The target is a KH domain-containing protein from Periweissella.

Target sequence: MNEEALKNLVCTIIKPLITKPNVMTVTLTESAANISCIVSVDSSDLGKLIGYGGTTIHAIRELIFSAHLSAGKKVYIEIEALKK

Starting nanobody, numbered sequentially along its chain: DVQLVESGGGVVQPGGSLRLSCVASGYPVSKLDVGWYRQAPGKEREKVAHIKRSGSTSYADSAKGRFTISRDESKNTVYLQMNSLRPEDTAAYYCRARNIRFQVSYWGQGTLVTVSS

Folding the sequences together gives this model.
């Protein structure tokens, strides 16, 4: 899976869960061992992404990890809350 | 919702000192990893100092021996004491807090530090 496909997957999963998808951004940084994925969302959408007890964000991370498993690099996902 | 407000920036002569404050609200600062970052015009934002939930600290090479990060849990505040300031320290300084449990980060709006004669 290439970088553009990973960005599209992340957007496809997250945008339906939030109320302000137009301000969402995804930034990928690749290193030898890892892909760092920074997802910036409006602060009002943070709770929706985390979910009860963290169940939603856990599921999001598991899905992306499973889709990228064969690439040999670990995808690290960080959520960044935009300052109002 | 976690909010961060920086203060303490200003104009100072070379060799001077400033103390920056980052006041957190909405979450105990003792449960966050907190760092100070700076960005000079036309340059990338860089980490300056960091304090983990455990109290463990780390510094960029450019800050070692001159800057000290500390935490006051009773005021829910993280400080950056900047001594022996140089013109190259001129930048906007930003506070970043990270909730490790959910791997979520928050930024303050920044405070400007200008070191000039």
């Amino acid at each position: 899976m290439n970088e553009e496909a990973l960005k599209n997957l992340v957007c496809t999963i997250i945008k339906p869960l939030i109320t302000k998808p137009n301000v969402m951004t995804v930034t990928l940084t690749e290193s030898a061992a890892n892909i760092s994925c920074i997802v910036s969302v409006d602060s009002s959408d943070l709770g929706k992404l985390i979910g009860y007890g963290g169940t939603t964000i856990h599921a999001i991370r598991e899905l992306i990890f499973s889709a990228h498993l064969s690439a040999g690099k670990k995808v690290y996902i960080e959520i960044e809350a935009l300052k109002k | 919702d976690v909010q961060l407000v920086e203060s303490g920036g200003g104009v100072v002569q070379p060799g001077g000192s400033l103390r920056l404050s980052c006041v957190a609200s909405g979450y105990p600062v003792s449960k966050l990893d907190v760092g100070w970052y700076r960005q000079a015009p036309g340059k990338e934002r860089e980490k300056v100092a960091h304090i983990k939930r455990s109290g463990s600290t780390s510094y960029a090479d450019s800050a070692k021996g001159r800057f000290t990060i500390s935490r006051d849990e009773s005021k829910n505040t993280v400080y950056l004491q900047m001594n022996s300031l140089r013109p190259e320290d001129t930048a906007a300084y930003y506070c970043r807090a990270r909730n490790i449990r959910f791997q979520v980060s928050y930024w303050g709006q920044g405070t400007l530090v200008t070191v000039s004669s």

All structures and effects on binding described here come from computational prediction, not laboratory measurement.

V104N and S105L, placed in the starting binder's CDR3 loop, shift predicted binding unfavorably. Val104 originally rests against the target's Leu46, Ile50 and Ile79, while the Ser105 backbone hydrogen-bonds to the backbone of the target's Ile79 and Ala81. The variant has no reliable pose, perhaps because polar asparagine suits that hydrophobic patch poorly.

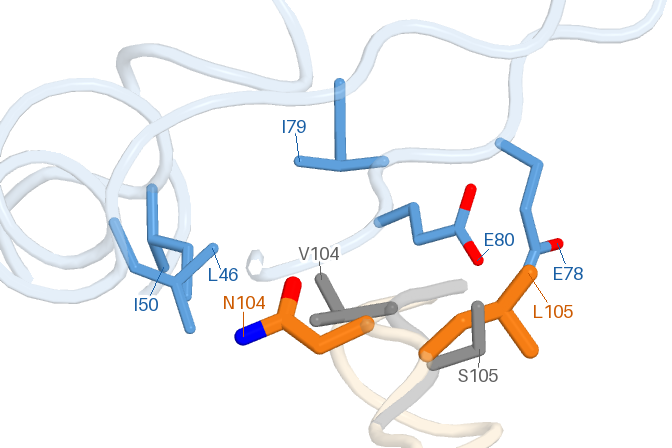
V104N and S105L overlaid on the earlier pose near target Leu46, Ile50 and Ile79, with old side chains gray, new ones orange and target residues blue. Each close-up shows one of several predicted models, with close polar atoms joined by dashes; some don't hold up in repeat predictions, and the text doesn't count them.

The CDR3 changes R96Q and Y106K weaken predicted binding. Arg96 forms a salt bridge with the target's Glu78, and Tyr106 lies against its Leu46 and Ala81. No dependable complex emerges once one position loses its charge and the other trades a ring for a charged chain; either could be responsible.

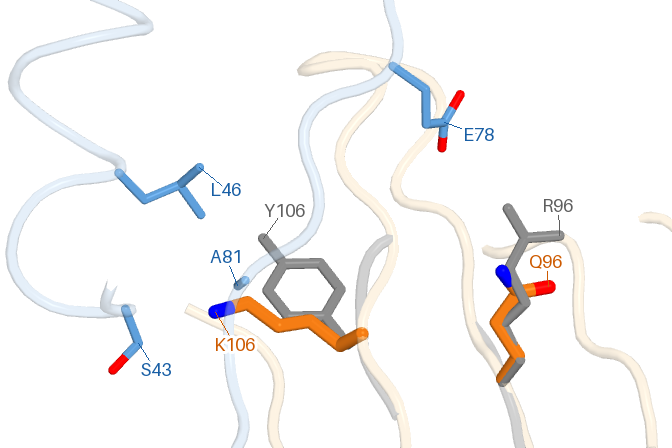
R96Q and Y106K overlaid on the earlier pose near target Leu46, Glu78 and Ala81.

The model suggests that V104I with S105F leaves affinity lower than before. Both changes add hydrophobic bulk where the binder meets the target strand around Ile79, and the pose becomes uncertain. The space Val104 occupies may be too tight for isoleucine, though this pair cannot establish that.

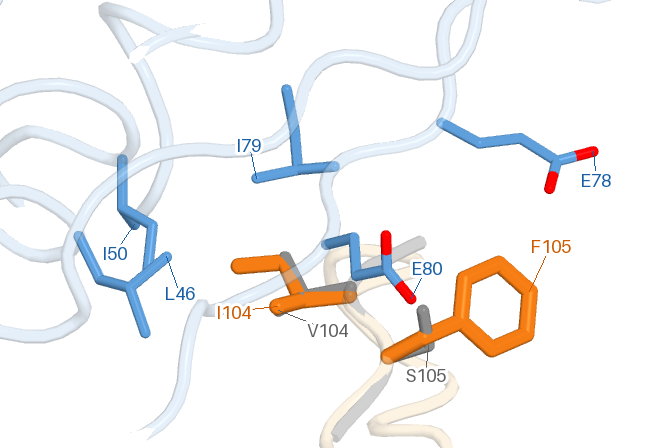
V104I and S105F beside target Leu46, Ile50 and Ile79.

The R101P and F102N variant, set against the running best, is a weaker predicted binder. Arg101 only grazes the target's Gly53, but Phe102 covers its Ile50 and Gly54 and makes a backbone hydrogen bond to its Arg61. The variant cannot be placed reliably, plausibly because the ring is gone or proline constrains the loop.

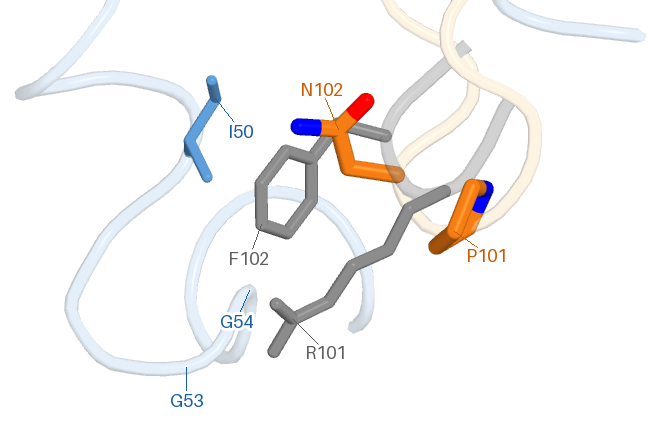
R101P and F102N beside target Ile50, Gly53 and Gly54.

R98P and R101T, introduced into the running best, move modelled binding in an unfavorable direction. Arg98, like Arg96, pairs with the target's Glu78. The changes remove positive charge and restrict the CDR3 backbone, and without a trustworthy pose these effects cannot be separated.

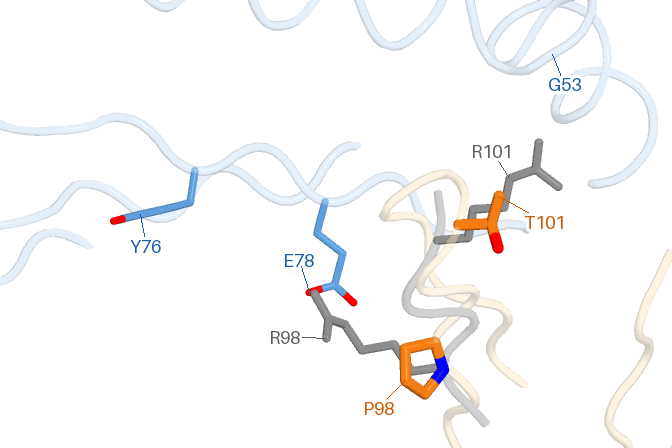
R98P and R101T near target Gly53, Tyr76 and Glu78.

In CDR3, R96N with R98G weakens computed binding. Neither replacement can form a salt bridge with the target's Glu78, and the model finds no convincing arrangement. That acid may need at least one positive partner.

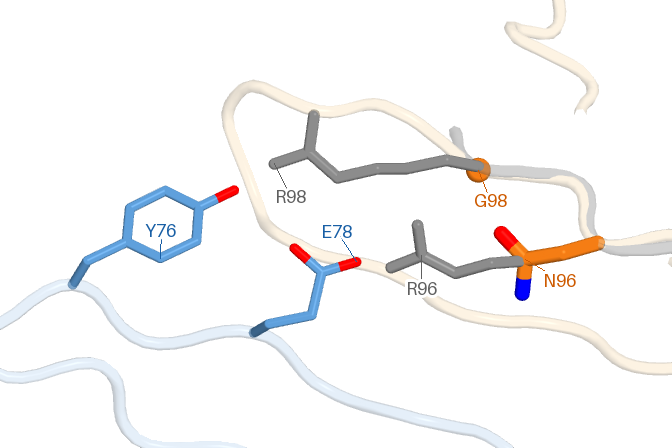
R96N and R98G overlaid on the earlier pose near target Tyr76 and Glu78.

According to the model, R98L with Y106W leaves affinity higher than before, and this design becomes the running best. Leu98 gives up the salt bridge and only brushes the target's Glu78, so a charge at 98 appears dispensable while Arg96 remains. Trp106 meets the target's Leu46 and Ala81 as tyrosine did. Its larger ring may cover them better, although the gain belongs to the pair.

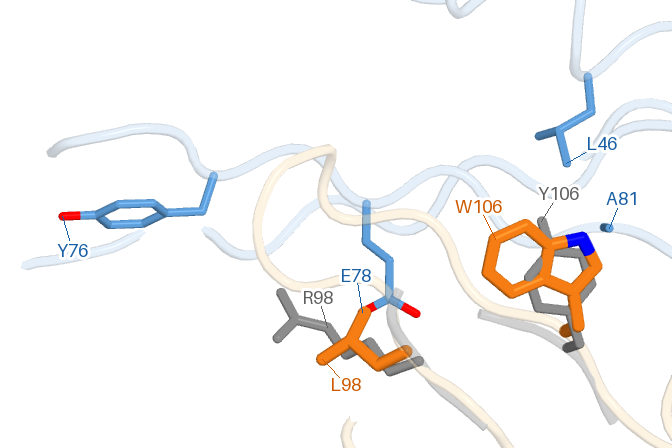
R98L and Y106W beside target Leu46, Glu78 and Ala81.

The R96H and R101S variant is expected to bind more weakly than the running best. His96, shorter than arginine and mostly uncharged, hardly reaches the target's Glu78, and Ser101 loses the faint contact with its Gly53. The binder's Ser105 now leans on Glu78, which seems a poor substitute for the salt bridge.

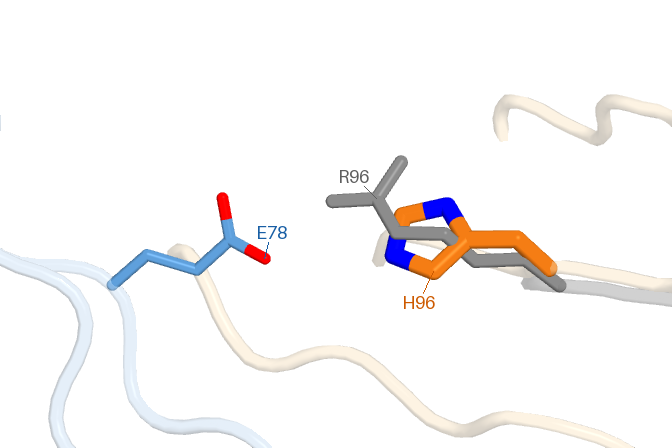
R96H beside target Glu78.

L98N and F102L, placed in the running best, shift predicted binding unfavorably. Asn98 stays as marginal to the target's Glu78 as leucine was. Leu102 keeps the contacts with the target's Ile50 and Arg61 but leaves its Gly53 and Gly54, even as the binder's Gln103 settles against Arg61. Glycines expose their backbone, which a flat ring probably covers better than a branched chain.

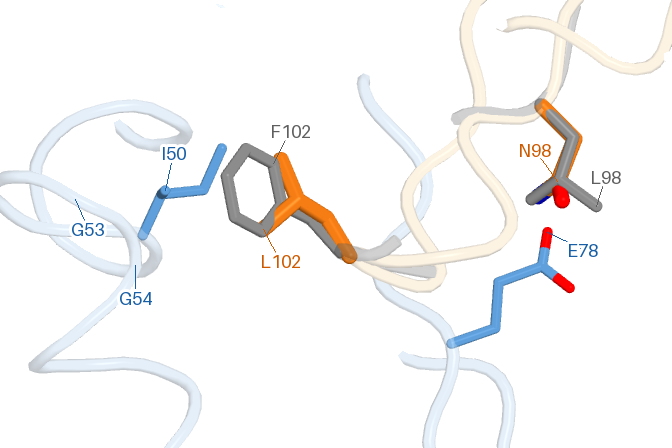
L98N and F102L beside target Ile50, Gly53, Gly54 and Glu78.

The CDR3 changes F102Y and S105F greatly strengthen predicted binding, and both carry forward in the running best. Tyr102 retains the contacts with the target's Ile50, Gly54 and Arg61, though not Gly53. Phe105 gives up serine's hydrogen bond to the target's Glu78, keeps the backbone pairing, and spreads across its Ile38, Glu78, Ile79 and Glu80. The binder's Gln103 also reaches Glu78, while its framework Trp107 leaves Glu80.

The broad new contact at 105 is the likeliest source of the gain. Yet S105F accompanied a loss when paired with V104I, so its value appears to depend on the rest of the binder.

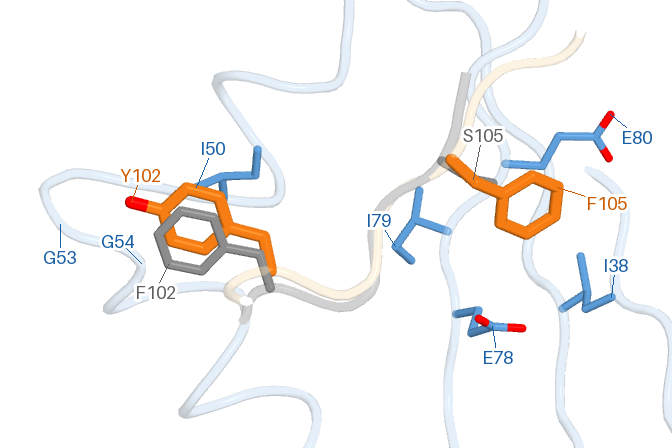
F102Y and S105F beside target Ile38, Ile50, Gly54 and Glu78 through Glu80.

The model suggests that Y102L with W106Y leaves affinity far lower than before. The binder loses its ring over the target's Ile50 and Gly54 and has a smaller one for Leu46 and Ala81. No reliable pose remains, consistent with the earlier loss involving Leu102.

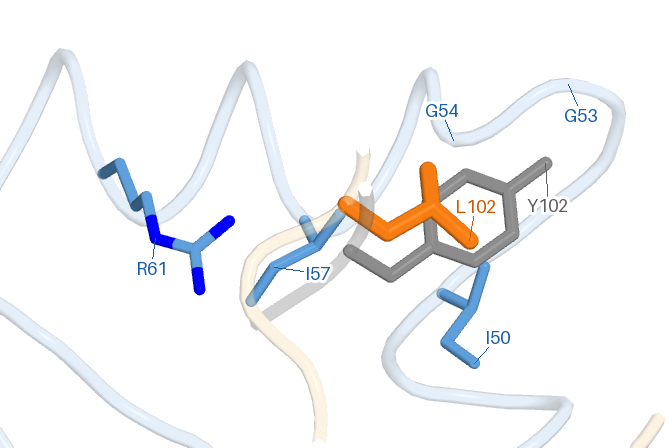
Y102L near target Ile50, Gly54 and Arg61.

The Y102F and V104T variant, compared with the running best, is a much weaker predicted binder. Its placement is uncertain. Phenylalanine at 102 supported a pose earlier, so suspicion falls on Thr104, which matches valine's shape but brings a hydroxyl to the target's hydrophobic Leu46, Ile50 and Ile79.

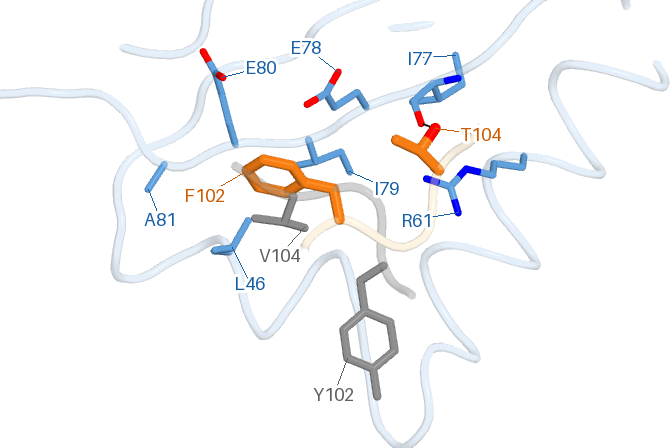
Y102F and V104T near target Leu46, Arg61 and Ile79.

R96F and Y102R, built into the running best, shift modelled binding sharply for the worse. Phe96 cannot pair with the charge on the target's Glu78, and Arg102 puts a positive charge where the ring sat, near the target's own Arg61. Either mismatch could explain the lack of a credible complex.

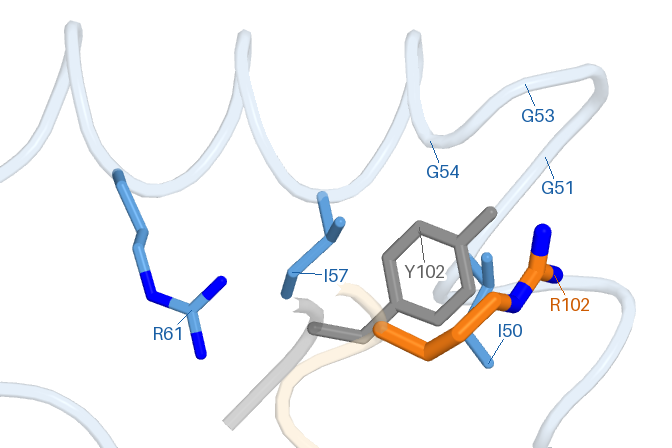
Y102R overlaid on the earlier pose near target Ile50, Gly54 and Arg61.

Within CDR3, R96N and F105N greatly weaken computed binding. Small, neutral asparagines can supply neither the salt bridge to the target's Glu78 nor the broad cover over its Ile38 and neighboring strand. The model no longer settles on a pose.

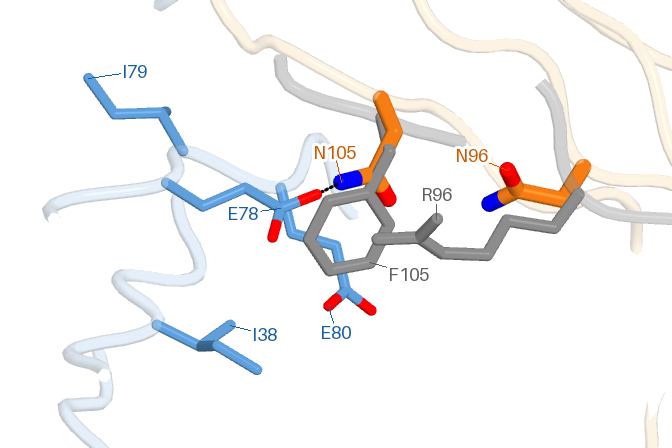
R96N and F105N near target Ile38 and Glu78 through Glu80.

The prediction for Y102T with V104Q is an affinity far below that of the running best. Tyr102 and Val104 both rest on the target's Ile50, and polar replacements presumably cover this hydrophobic helix surface poorly. No dependable pose is available to show which matters more.

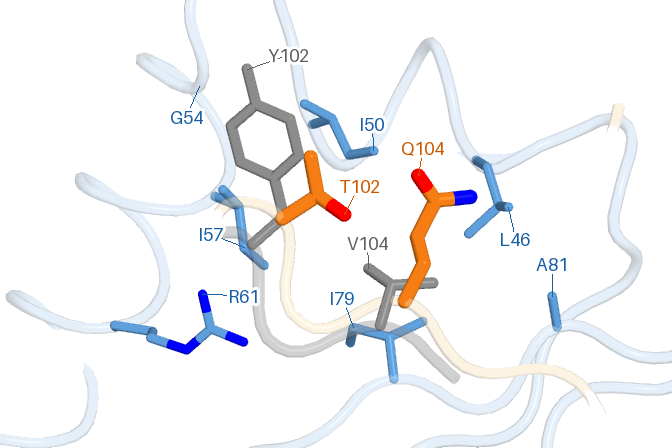
Y102T and V104Q overlaid on the earlier pose near target Leu46, Ile50 and Ile79.

The L98W and F105Y variant is expected to be a much weaker binder than the running best. Trp98 presses on the target's Glu78 as the binder's Gln103 leaves it. Tyr105 keeps the backbone pairing and the Glu78 contact, but no longer lies across the target's Ile38, Ile79 and Glu80. The binder's Trp107 returns to Glu80 and bonds to the target's Ala81 backbone, apparently without compensating. The added hydroxyl or crowding by Trp98 may displace the ring.

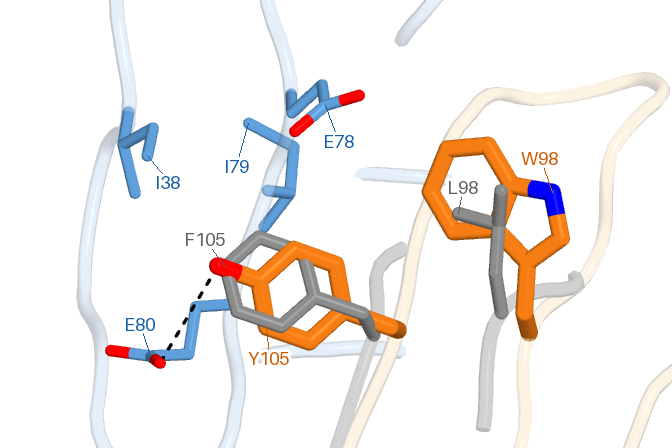
L98W and F105Y beside target Ile38 and Glu78 through Glu80.

Q103D and F105H, placed in the running best, shift predicted binding very unfavorably. Asp103 loses glutamine's hydrogen bond and packing with the target's Tyr76 and sets a negative charge against its Glu78. His105 hydrogen-bonds to the target's Glu78 and Glu80, and the binder's Trp107 regains Glu80, but the side-chain contacts with Ile38 and Ile79 disappear. New polar bonds seem unable to offset charge repulsion and lost hydrophobic contact.

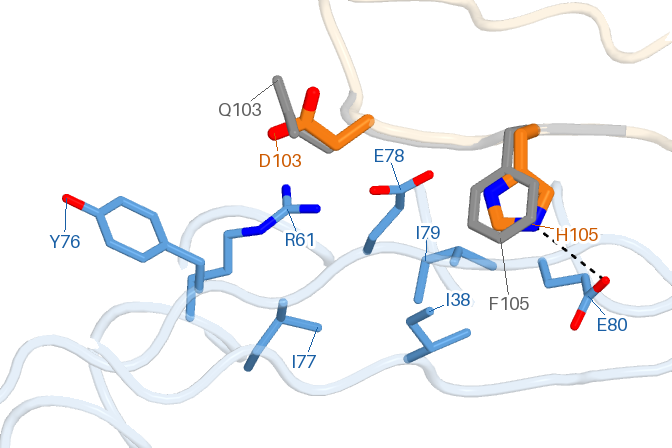
Q103D and F105H beside target Ile38, Tyr76, Glu78 and Glu80.

The CDR3 changes I100P and Q103L strengthen predicted binding and join the running best. Leu103 leaves the target's Tyr76 and Glu78 to lie against its Arg61, whose long hydrocarbon stem can suit leucine, and keeps the backbone bond to its Ile79. Position 100 has no lasting target contact before or after, so any benefit from proline may come from stiffening the loop.

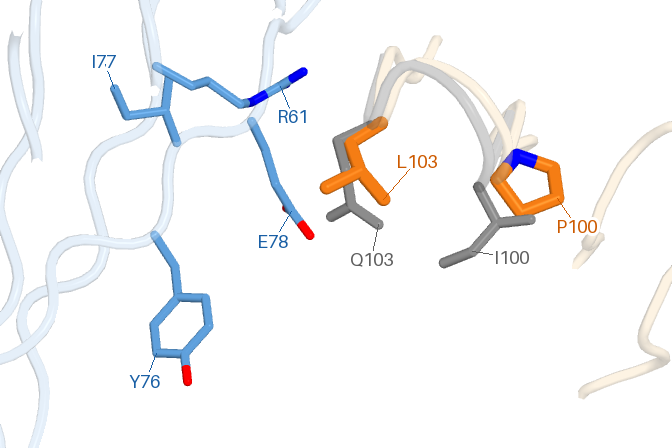
I100P and Q103L near target Arg61, Tyr76 and Glu78.

The model suggests that L103P with F105L leaves affinity far lower than before. Proline lacks an amide hydrogen and fits poorly in a strand, so it may disrupt the backbone pairing with the target's Ile79. Leucine also removes the ring over the target's Ile38, and no reliable pose survives.

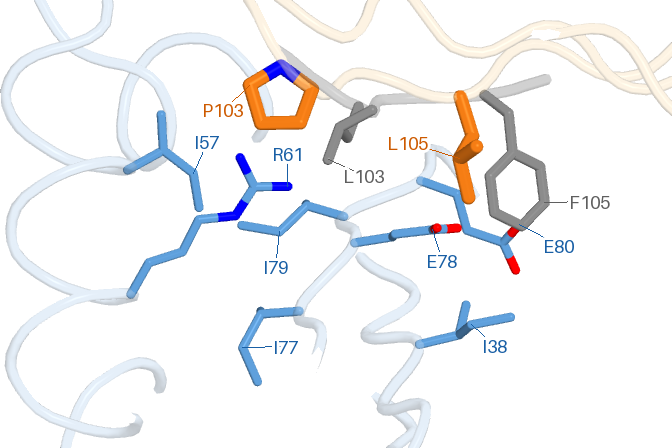
L103P and F105L near target Ile38, Arg61 and Ile79.

The best design overall carries R98L, I100P, F102Y, Q103L, S105F and Y106W. It has a confidently modelled interface and is predicted to bind far better than the starting nanobody.

Final sequence: DVQLVESGGGVVQPGGSLRLSCVASGYPVSKLDVGWYRQAPGKEREKVAHIKRSGSTSYADSAKGRFTISRDESKNTVYLQMNSLRPEDTAAYYCRALNPRYLVFWWGQGTLVTVSS

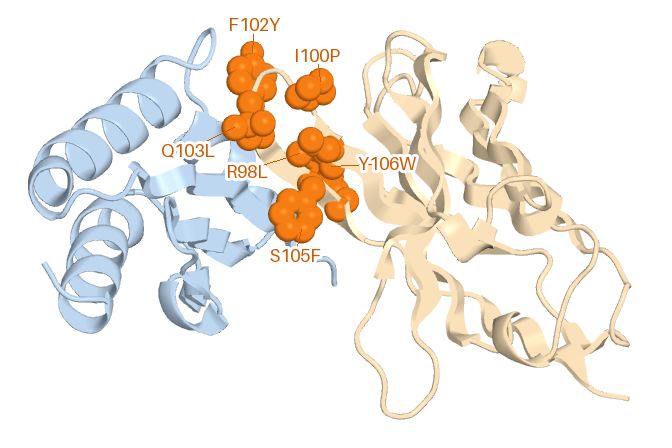
The final complex, with the target pale blue, the binder pale orange and side chains that differ from the start as orange spheres.

For this target, the predictions favor a CDR3 that pairs its backbone at 103 and 105 with the target strand at Ile79 and Ala81. Along it, they favor an aromatic ring at 102 over the target's Ile50 and Gly54, leucine at 103 against Arg61, valine at 104 among Leu46, Ile50 and Ile79, phenylalanine at 105 reaching Ile38, and tryptophan at 106 on Leu46 and Ala81. The binder's Arg96 supplies the salt bridge to the target's Glu78, while 98 needs no charge. The binder's first three residues also meet the target's Lys83, and Asp1 bonds to its Ser43, though none of them is varied here.

The predictions disfavor replacing Arg96 or Val104, removing the ring at 102, putting acid or proline at 103, and exchanging Phe105 for smaller or more polar residues. Because every change comes paired with another, these preferences are inferences from recurring patterns.